# Designing an antibody Fv against Enterococcus ArsD

The surface that this antibody Fv covered on ArsD, the arsenical resistance operon transcriptional repressor from Enterococcus, combined a helical patch of hydrophobic and charged side chains with an exposed strand near the C terminus. All structures and binding effects described here were computed, and none was tested in the laboratory.

Target sequence: MIISYYVFDQIDDEELFIFKSLHEDFATKEFYNRTNVKKLETNLFILSNSIKPFIENSEIFELLRREDIKSLPIIEIDKQIVKIGNYLSLEELSELTGIGMSVQRKD

Starting design: VH: QITLKESGPTLVKPTQTLTLTCTFSGFSLNDDDVELSWIRQPPGKALEWLASIPKGWFIFYNPSLKSRLTVTKDTSKNQVVLTMTNMDPVDTATYYCAREESEDPFYWGQGTLVTVSS VL: DIQMTQSPSSLSTSVGDRVTITCRASQDISIYFAWYQQKPGKAPKLLIYDTTKLQSGVASRFSGSGSGTDFTFTISSLQPEDVATYFCQQEDFYPFTFGQGTKLEIK

Predicted complex (target, then binder):
Amino acid sequence: MIISYYVFDQIDDEELFIFKSLHEDFATKEFYNRTNVKKLETNLFILSNSIKPFIENSEIFELLRREDIKSLPIIEIDKQIVKIGNYLSLEELSELTGIGMSVQRKD
Amino acid sequence: QITLKESGPTLVKPTQTLTLTCTFSGFSLNDDDVELSWIRQPPGKALEWLASIPKGWFIFYNPSLKSRLTVTKDTSKNQVVLTMTNMDPVDTATYYCAREESEDPFYWGQGTLVTVSS
Amino acid sequence: DIQMTQSPSSLSTSVGDRVTITCRASQDISIYFAWYQQKPGKAPKLLIYDTTKLQSGVASRFSGSGSGTDFTFTISSLQPEDVATYFCQQEDFYPFTFGQGTKLEIK
């Protein structure tokens, strides 16, 4: 499973924080990959850092051309767009990954 | 050395919420390749995995029990707390806190028997 | 969930005998398979991990083997201190699951 977030910038948003935590946490991905046949891969693409990933994906680029930055965030799973204009919730991430999880920011 | 100890009530009534604390020493939850787990064993039955706490922000739960389980961690106190809601007599078990490392075995606490009875 | 079926459920044999305990998984397991020893009133003790690897400090009379769905634990020469319950665990698939155990006794 490949989950890709296409976002405008790194804002302080709870749902973005949840995905960033999953994306940056190698121990969590290693736990998932060790306990599941299906490997989890994540990408975080930030338009304010680089336009290249957005141009290289024709579906993403077409949405940006039509809807401008209002289309962001855009979320793909296995190269299919599943959400436009909103982040995934913890509940949605839990369902998509097939695991029960919670997040604790104070550590 | 590495130690883990479970603490909390040994008797709870049906429908009550169980709260157990694992107090540990000799490692940190921020150490690389360290994972802490909650595991239970009903009398005369197989062990059942409840939750795992790898390094990072995420806590993983057994999907069949996820709605009843909450785990929180306090790295400054070297503690992990398990909360299990709506206890039932079938939840009577010895509850273990265990530490795992990627190439090292589980270090198990002594366990605490929790009896759920009227 | 992966069911772990252990055989036999109990075993009584003599000091010096070879002991064999088997565990069958309900589907194929890669390599993350473990064997534990548990004495009454004590926490489980890991003996074998990653199917065949002997845990540090564990006697060389203990060994593990297997692949796919069929896994075997062996004590080459039973000692008096080996009286315990033995059980298997898989960690390839979420959730982790354990065998029901084999009670080992000396005649």

The prefixes H: and L: mark the binder's heavy and light chains, and unprefixed residues belong to ArsD. Numbering is sequential along each chain, with no antibody scheme applied. Each round began from the baseline, the best design up to that point.

## Round 1

The mutation was W to G at position H:57, in CDR-H2. The tryptophan lay against F17, S21 and R105, and its backbone hydrogen-bonded to D25 and Q104. Computed binding went down, and the starting design remained the baseline. No reliable binding mode emerged, perhaps because nothing compensated for the missing ring.

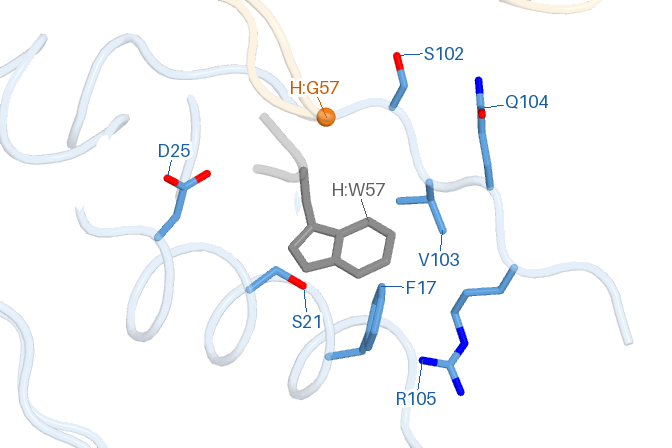
W to G at position H:57 near F17, S21 and R105, with the old side chain gray, the new residue orange and target residues blue. Each close-up shows one of several predicted models, with close polar atoms joined by dashes; the description keeps to bonds found in a majority of the models.

## Round 2

Y to W at position H:61 replaced a tyrosine that rested along G100, M101 and S102, hydrogen-bonding to S102 and the G100 backbone. The variant ranked lower and was dropped. Its placement on ArsD was uncertain. Tryptophan is bulkier and lacks the hydroxyl, so it probably fitted this strand less well.

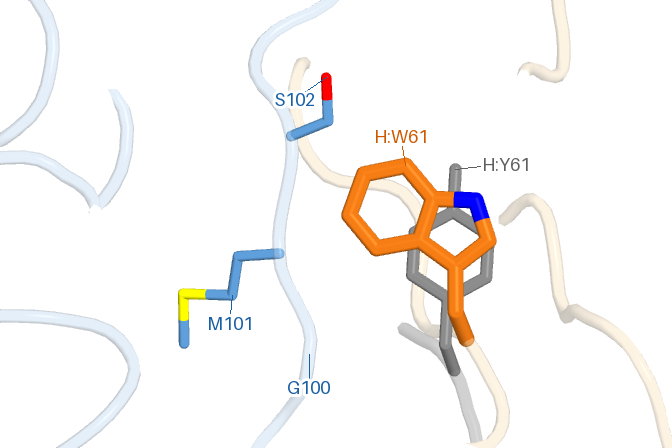
Y to W at position H:61, beside G100, M101 and S102.

## Round 3

This round combined K to Y at position H:55, W to G at H:57 and I to N at H:59. The lysine grazed D25, A27 and T28, the tryptophan covered F17, S21 and R105, and the isoleucine paired its backbone with that of S102.

Computed binding was about level, and the baseline stayed. The Fv bound differently in the model: H:Y55 met F61, L64 and R65, the H:G57 backbone bonded to D68, and H:N59 had no lasting partner. The tie therefore said little about the original site.

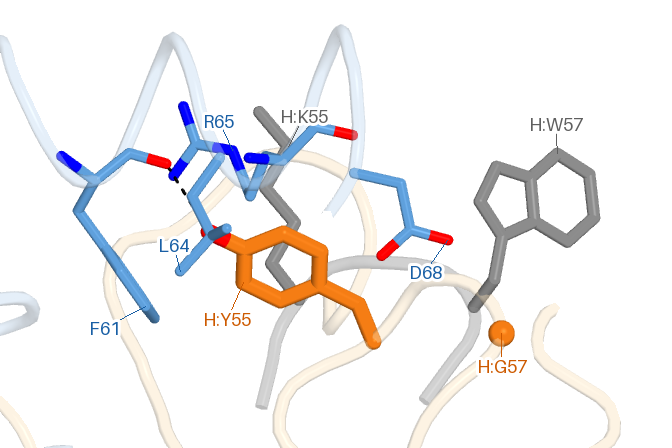
W to G at position H:57 and K to Y at H:55 near F61, L64, R65 and D68, with the old binder overlaid on the new pose.

## Round 4

F to H at position H:60 altered a ring nestled among T28, F31, I99 and M101. The result was a predicted loss, and the phenylalanine was kept. No convincing complex was found. A smaller, polar ring probably suited this largely hydrophobic pocket between helix and strand poorly.

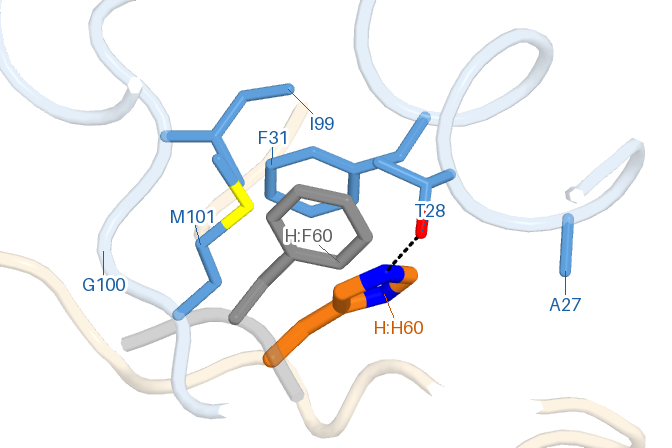
F to H at position H:60, among T28, F31, I99 and M101.

## Round 5

The mutations were D to G at position H:33, G to N at H:56 and E to G at L:91. H:D33 had no stable contact, H:G56 brushed D25, and L:E91 formed a salt bridge with R34.

The design outperformed the baseline in silico and replaced it. H:N56 hydrogen-bonded to D25 and T28, while H:G33 stayed unengaged and L:G91 only skimmed R34. The new amide bonds may have outweighed the lost salt bridge, although no mutation was tested alone.

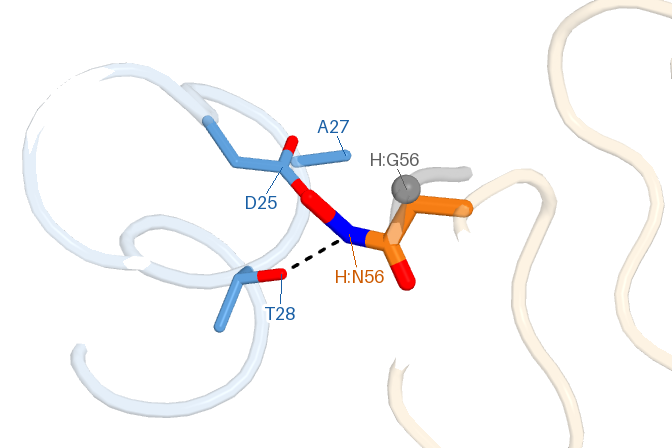
G to N at position H:56, near D25, A27 and T28.

## Round 6

P to L at position H:54 came with W to G at H:57 and F to I at H:58. In this baseline the proline had no persistent contact, the tryptophan touched F17, S21 and Q104, and the phenylalanine met S21, L22, T28, M101 and V103.

Computed binding went up, and all three were carried forward. H:L54 reached T28 and F31, H:G57 kept the backbone bond to Q104, and H:I58 touched S21 and V103. H:W49 also settled against F31, and H:I59 against S102 and V103. Since the glycine had ranked lower alone, its effect apparently depended on its neighbors, which may have let the loop repack.

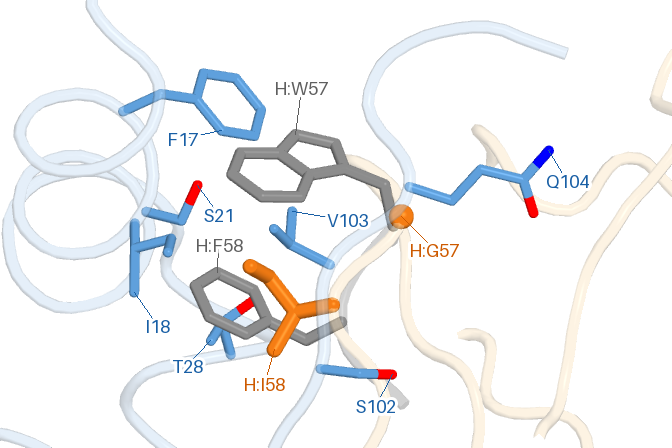
F to I at position H:58 and W to G at H:57, near F17, S21, V103 and Q104.

## Round 7

This variant carried S to G at position H:52, I to F at H:59 and G to T at L:91. The serine lacked a steady partner, the isoleucine lay along S102 and V103, and the glycine grazed R34 and T35.

It ranked far lower and was discarded. With no dependable model of the complex, the cause was unclear, though a phenyl ring may have crowded the strand pairing.

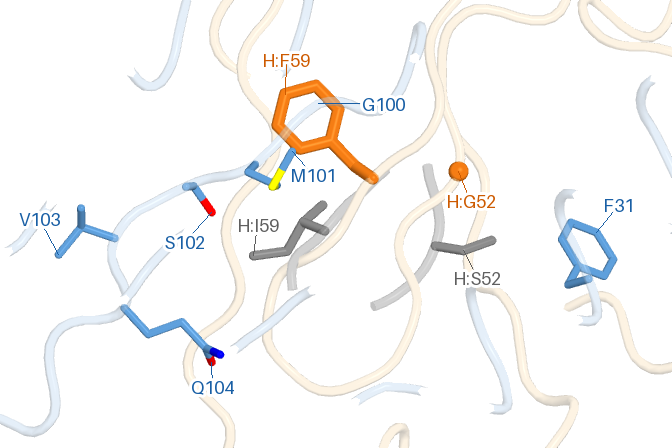
I to F at position H:59 and S to G at H:52, near F31, S102 and V103.

## Round 8

I to A at position H:58 was joined by Y to H at H:61 and F to G at L:93. The isoleucine contacted S21 and V103, the tyrosine spanned G100 to S102, and the phenylalanine brushed T35.

The combination was expected to be a weaker binder and was set aside. H:A58 made only glancing contacts, H:H61 held G100 but lost M101 and S102, and L:G93 skimmed V37. L:Y94 also lost its bond to G100. The smaller side chains probably left the surface less well covered.

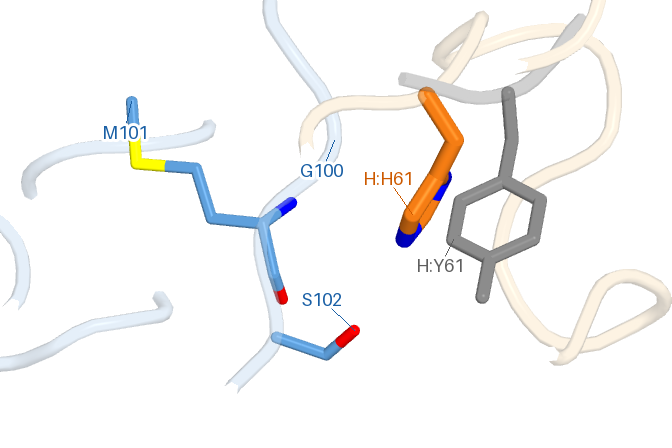
Y to H at position H:61, beside G100, M101 and S102.

## Round 9

F to P at position L:93 changed a CDR-L3 residue that only lightly touched T35. A large predicted loss followed, leaving the baseline unchanged. The proline grazed R34 and T35, while the H:E35 salt bridge to R34 and the L:Y94 bond to G100 disappeared. Proline restricts the backbone, so it may have distorted the loop and displaced nearby contacts.

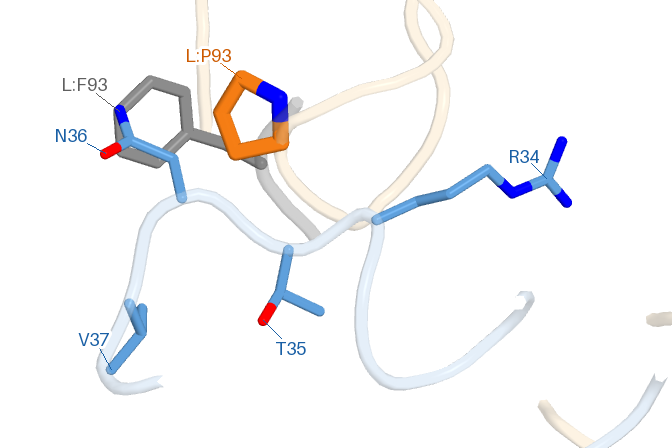
F to P at position L:93, near R34, T35, N36 and V37.

## Round 10

The mutations were L to V at position H:54, Y to K at H:61 and D to H at L:92. The leucine leaned on T28 and F31, the tyrosine covered G100 to S102, and the aspartate skimmed R34 to N36.

The variant underperformed heavily in silico and was not kept. The Fv shifted, H:V54 lost steady contact, H:K61 retained only G100, and L:H92 brushed E30. H:F60 also parted from F31, and H:E35 from R34. Reduced packing on both helix and strand probably contributed.

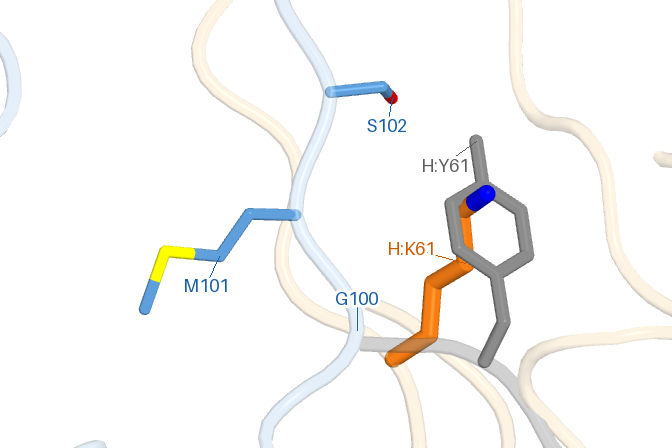
Y to K at position H:61, beside G100, M101 and S102.

## Round 11

K to Y at position H:55 was tried alone, replacing a lysine in marginal contact with D25. The design ranked higher and became the baseline. The tyrosine hydrogen-bonded to D25 and lay against D25 and A27, while H:N56 and H:I58 gained contact with F17. A ring bearing a hydroxyl apparently suited this spot better than a flexible positive charge, even though salt bridges to R34 and D107 were lost elsewhere.

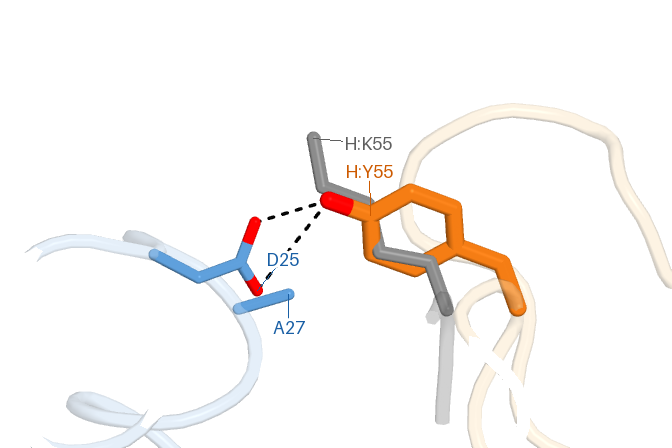
K to Y at position H:55, next to D25 and A27.

## Round 12

G to A at position H:57 accompanied I to F at H:59 and Y to W at L:94. The glycine and isoleucine made backbone bonds to Q104 and S102, respectively. The tyrosine touched F31, R34 and T35, with backbone bonds to R34 and N36.

Computed binding went down sharply, so the baseline held. The Fv could not be placed reliably. Each mutation added bulk at a backbone pairing, suggesting crowding. H:F59 recurred from round 7, but its own effect was not isolated.

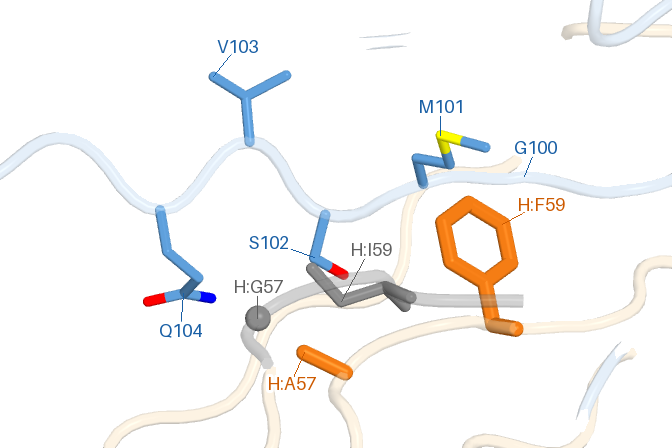
I to F at position H:59 and G to A at H:57, along G100 to Q104.

## Round 13

This round made G to M at position H:57, F to L at H:60 and Y to V at L:94. The glycine paired with Q104, the phenylalanine sat among T28, F31, I99 and M101, and the tyrosine met F31, R34 and T35.

The design was expected to be a much weaker binder and was dropped. No trustworthy binding mode was obtained. Removing two rings beside F31 was a plausible cause, as was adding bulk at H:57.

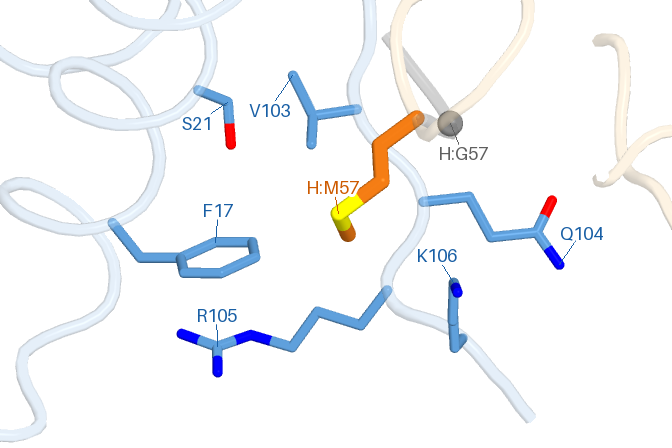
G to M at position H:57, near F17, S21 and Q104.

## Round 14

E to S at position H:100 and E to P at H:103, both in CDR-H3, were combined with P to A at L:95. None of the old residues contacted the baseline's target consistently.

The outcome was a predicted gain, and all three were retained. H:S100 and H:P103 remained unengaged, and L:A95 grazed F31 and T35. Elsewhere, H:W49 met I99, H:P63 met G98, and H:S102 hydrogen-bonded to R34. The benefit was probably indirect, through loop shape or reduced negative charge.

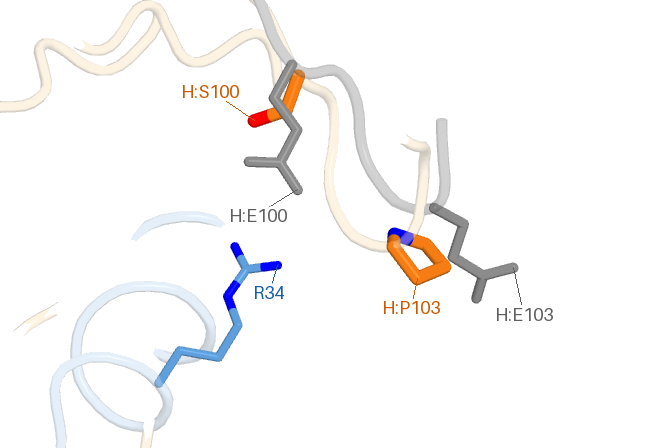
E to P at position H:103 and E to S at H:100, shown with R34.

## Round 15

F to G at position L:96 removed a ring that by then had no stable target contact. This variant outperformed the baseline in silico and took its place. The glycine merely brushed T35, but L:I2 reached V37, L:Y32 bonded to E30, and L:Q90 bonded to the R34 backbone, while H:S102 released R34. The freed space may have let the light chain settle closer.

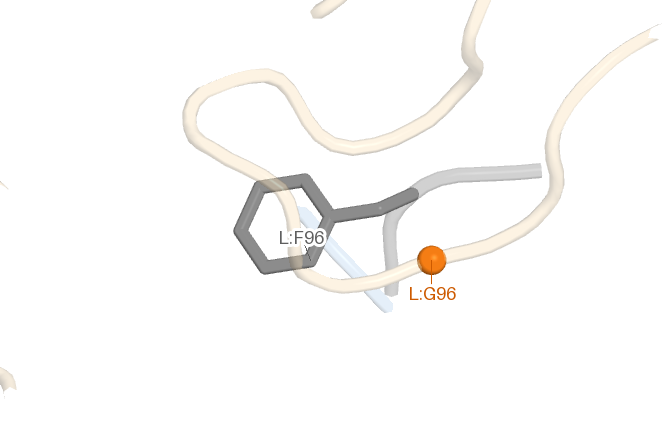
F to G at position L:96, with no target residue near enough to draw.

## Round 16

Y to E at position L:32 replaced a CDR-L1 tyrosine that hydrogen-bonded to E30 and rested on N33 and R34. The variant ranked lower and was not adopted. The glutamate found no lasting partner, and the L:I2 and L:Q90 contacts vanished. Lost ring packing and repulsion from E30 were likely reasons.

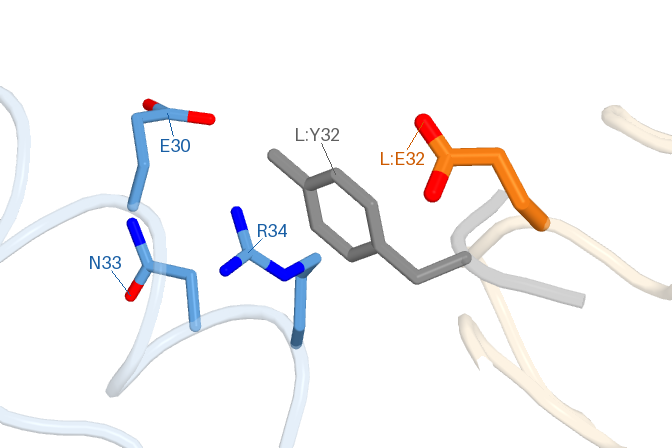
Y to E at position L:32, near E30, N33 and R34.

## The resulting design and what ArsD favored

The round 15 design was the best overall, carrying the mutations from rounds 5, 6, 11, 14 and 15. It ranked far higher than the start, and its interface was predicted with confidence.

Final design: VH: QITLKESGPTLVKPTQTLTLTCTFSGFSLNDDGVELSWIRQPPGKALEWLASILYNGIIFYNPSLKSRLTVTKDTSKNQVVLTMTNMDPVDTATYYCARSESPDPFYWGQGTLVTVSS VL: DIQMTQSPSSLSTSVGDRVTITCRASQDISIYFAWYQQKPGKAPKLLIYDTTKLQSGVASRFSGSGSGTDFTFTISSLQPEDVATYFCQQGDFYAGTFGQGTKLEIK

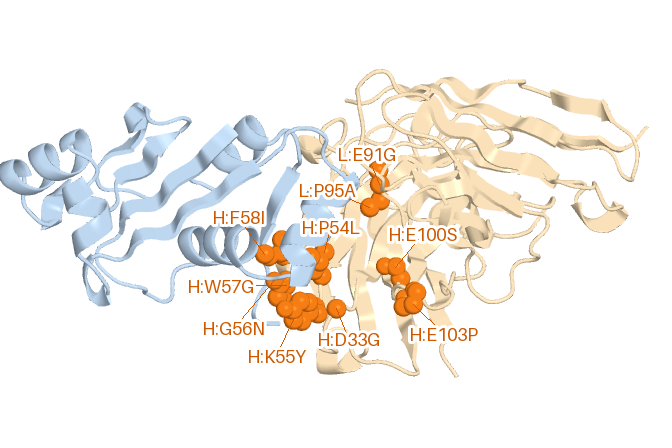
The final complex, with ArsD pale blue, the binder pale orange and side chains that differ from the start as orange spheres.

The predictions favored an interface built around CDR-H2, with the backbones of H:57, H:59 and H:61 paired to Q104, S102 and G100. Tyrosine was preferred at H:61, and phenylalanine at H:60 in the pocket by F31 and I99. Around D25, T28 and F31, the best design combined leucine at H:54 with hydrogen-bonding tyrosine at H:55 and asparagine at H:56. Glycine at H:57 was favored only alongside H:L54 and H:I58. In the light chain, the models preferred tyrosine at L:32 facing E30, and glycine at L:96.

The predictions argued against histidine at H:60, tryptophan at H:61, proline at L:93 and a negative charge at L:32. Phenylalanine at H:59 and replacements of L:Y94 also looked worth avoiding, although that evidence came only from combined mutations.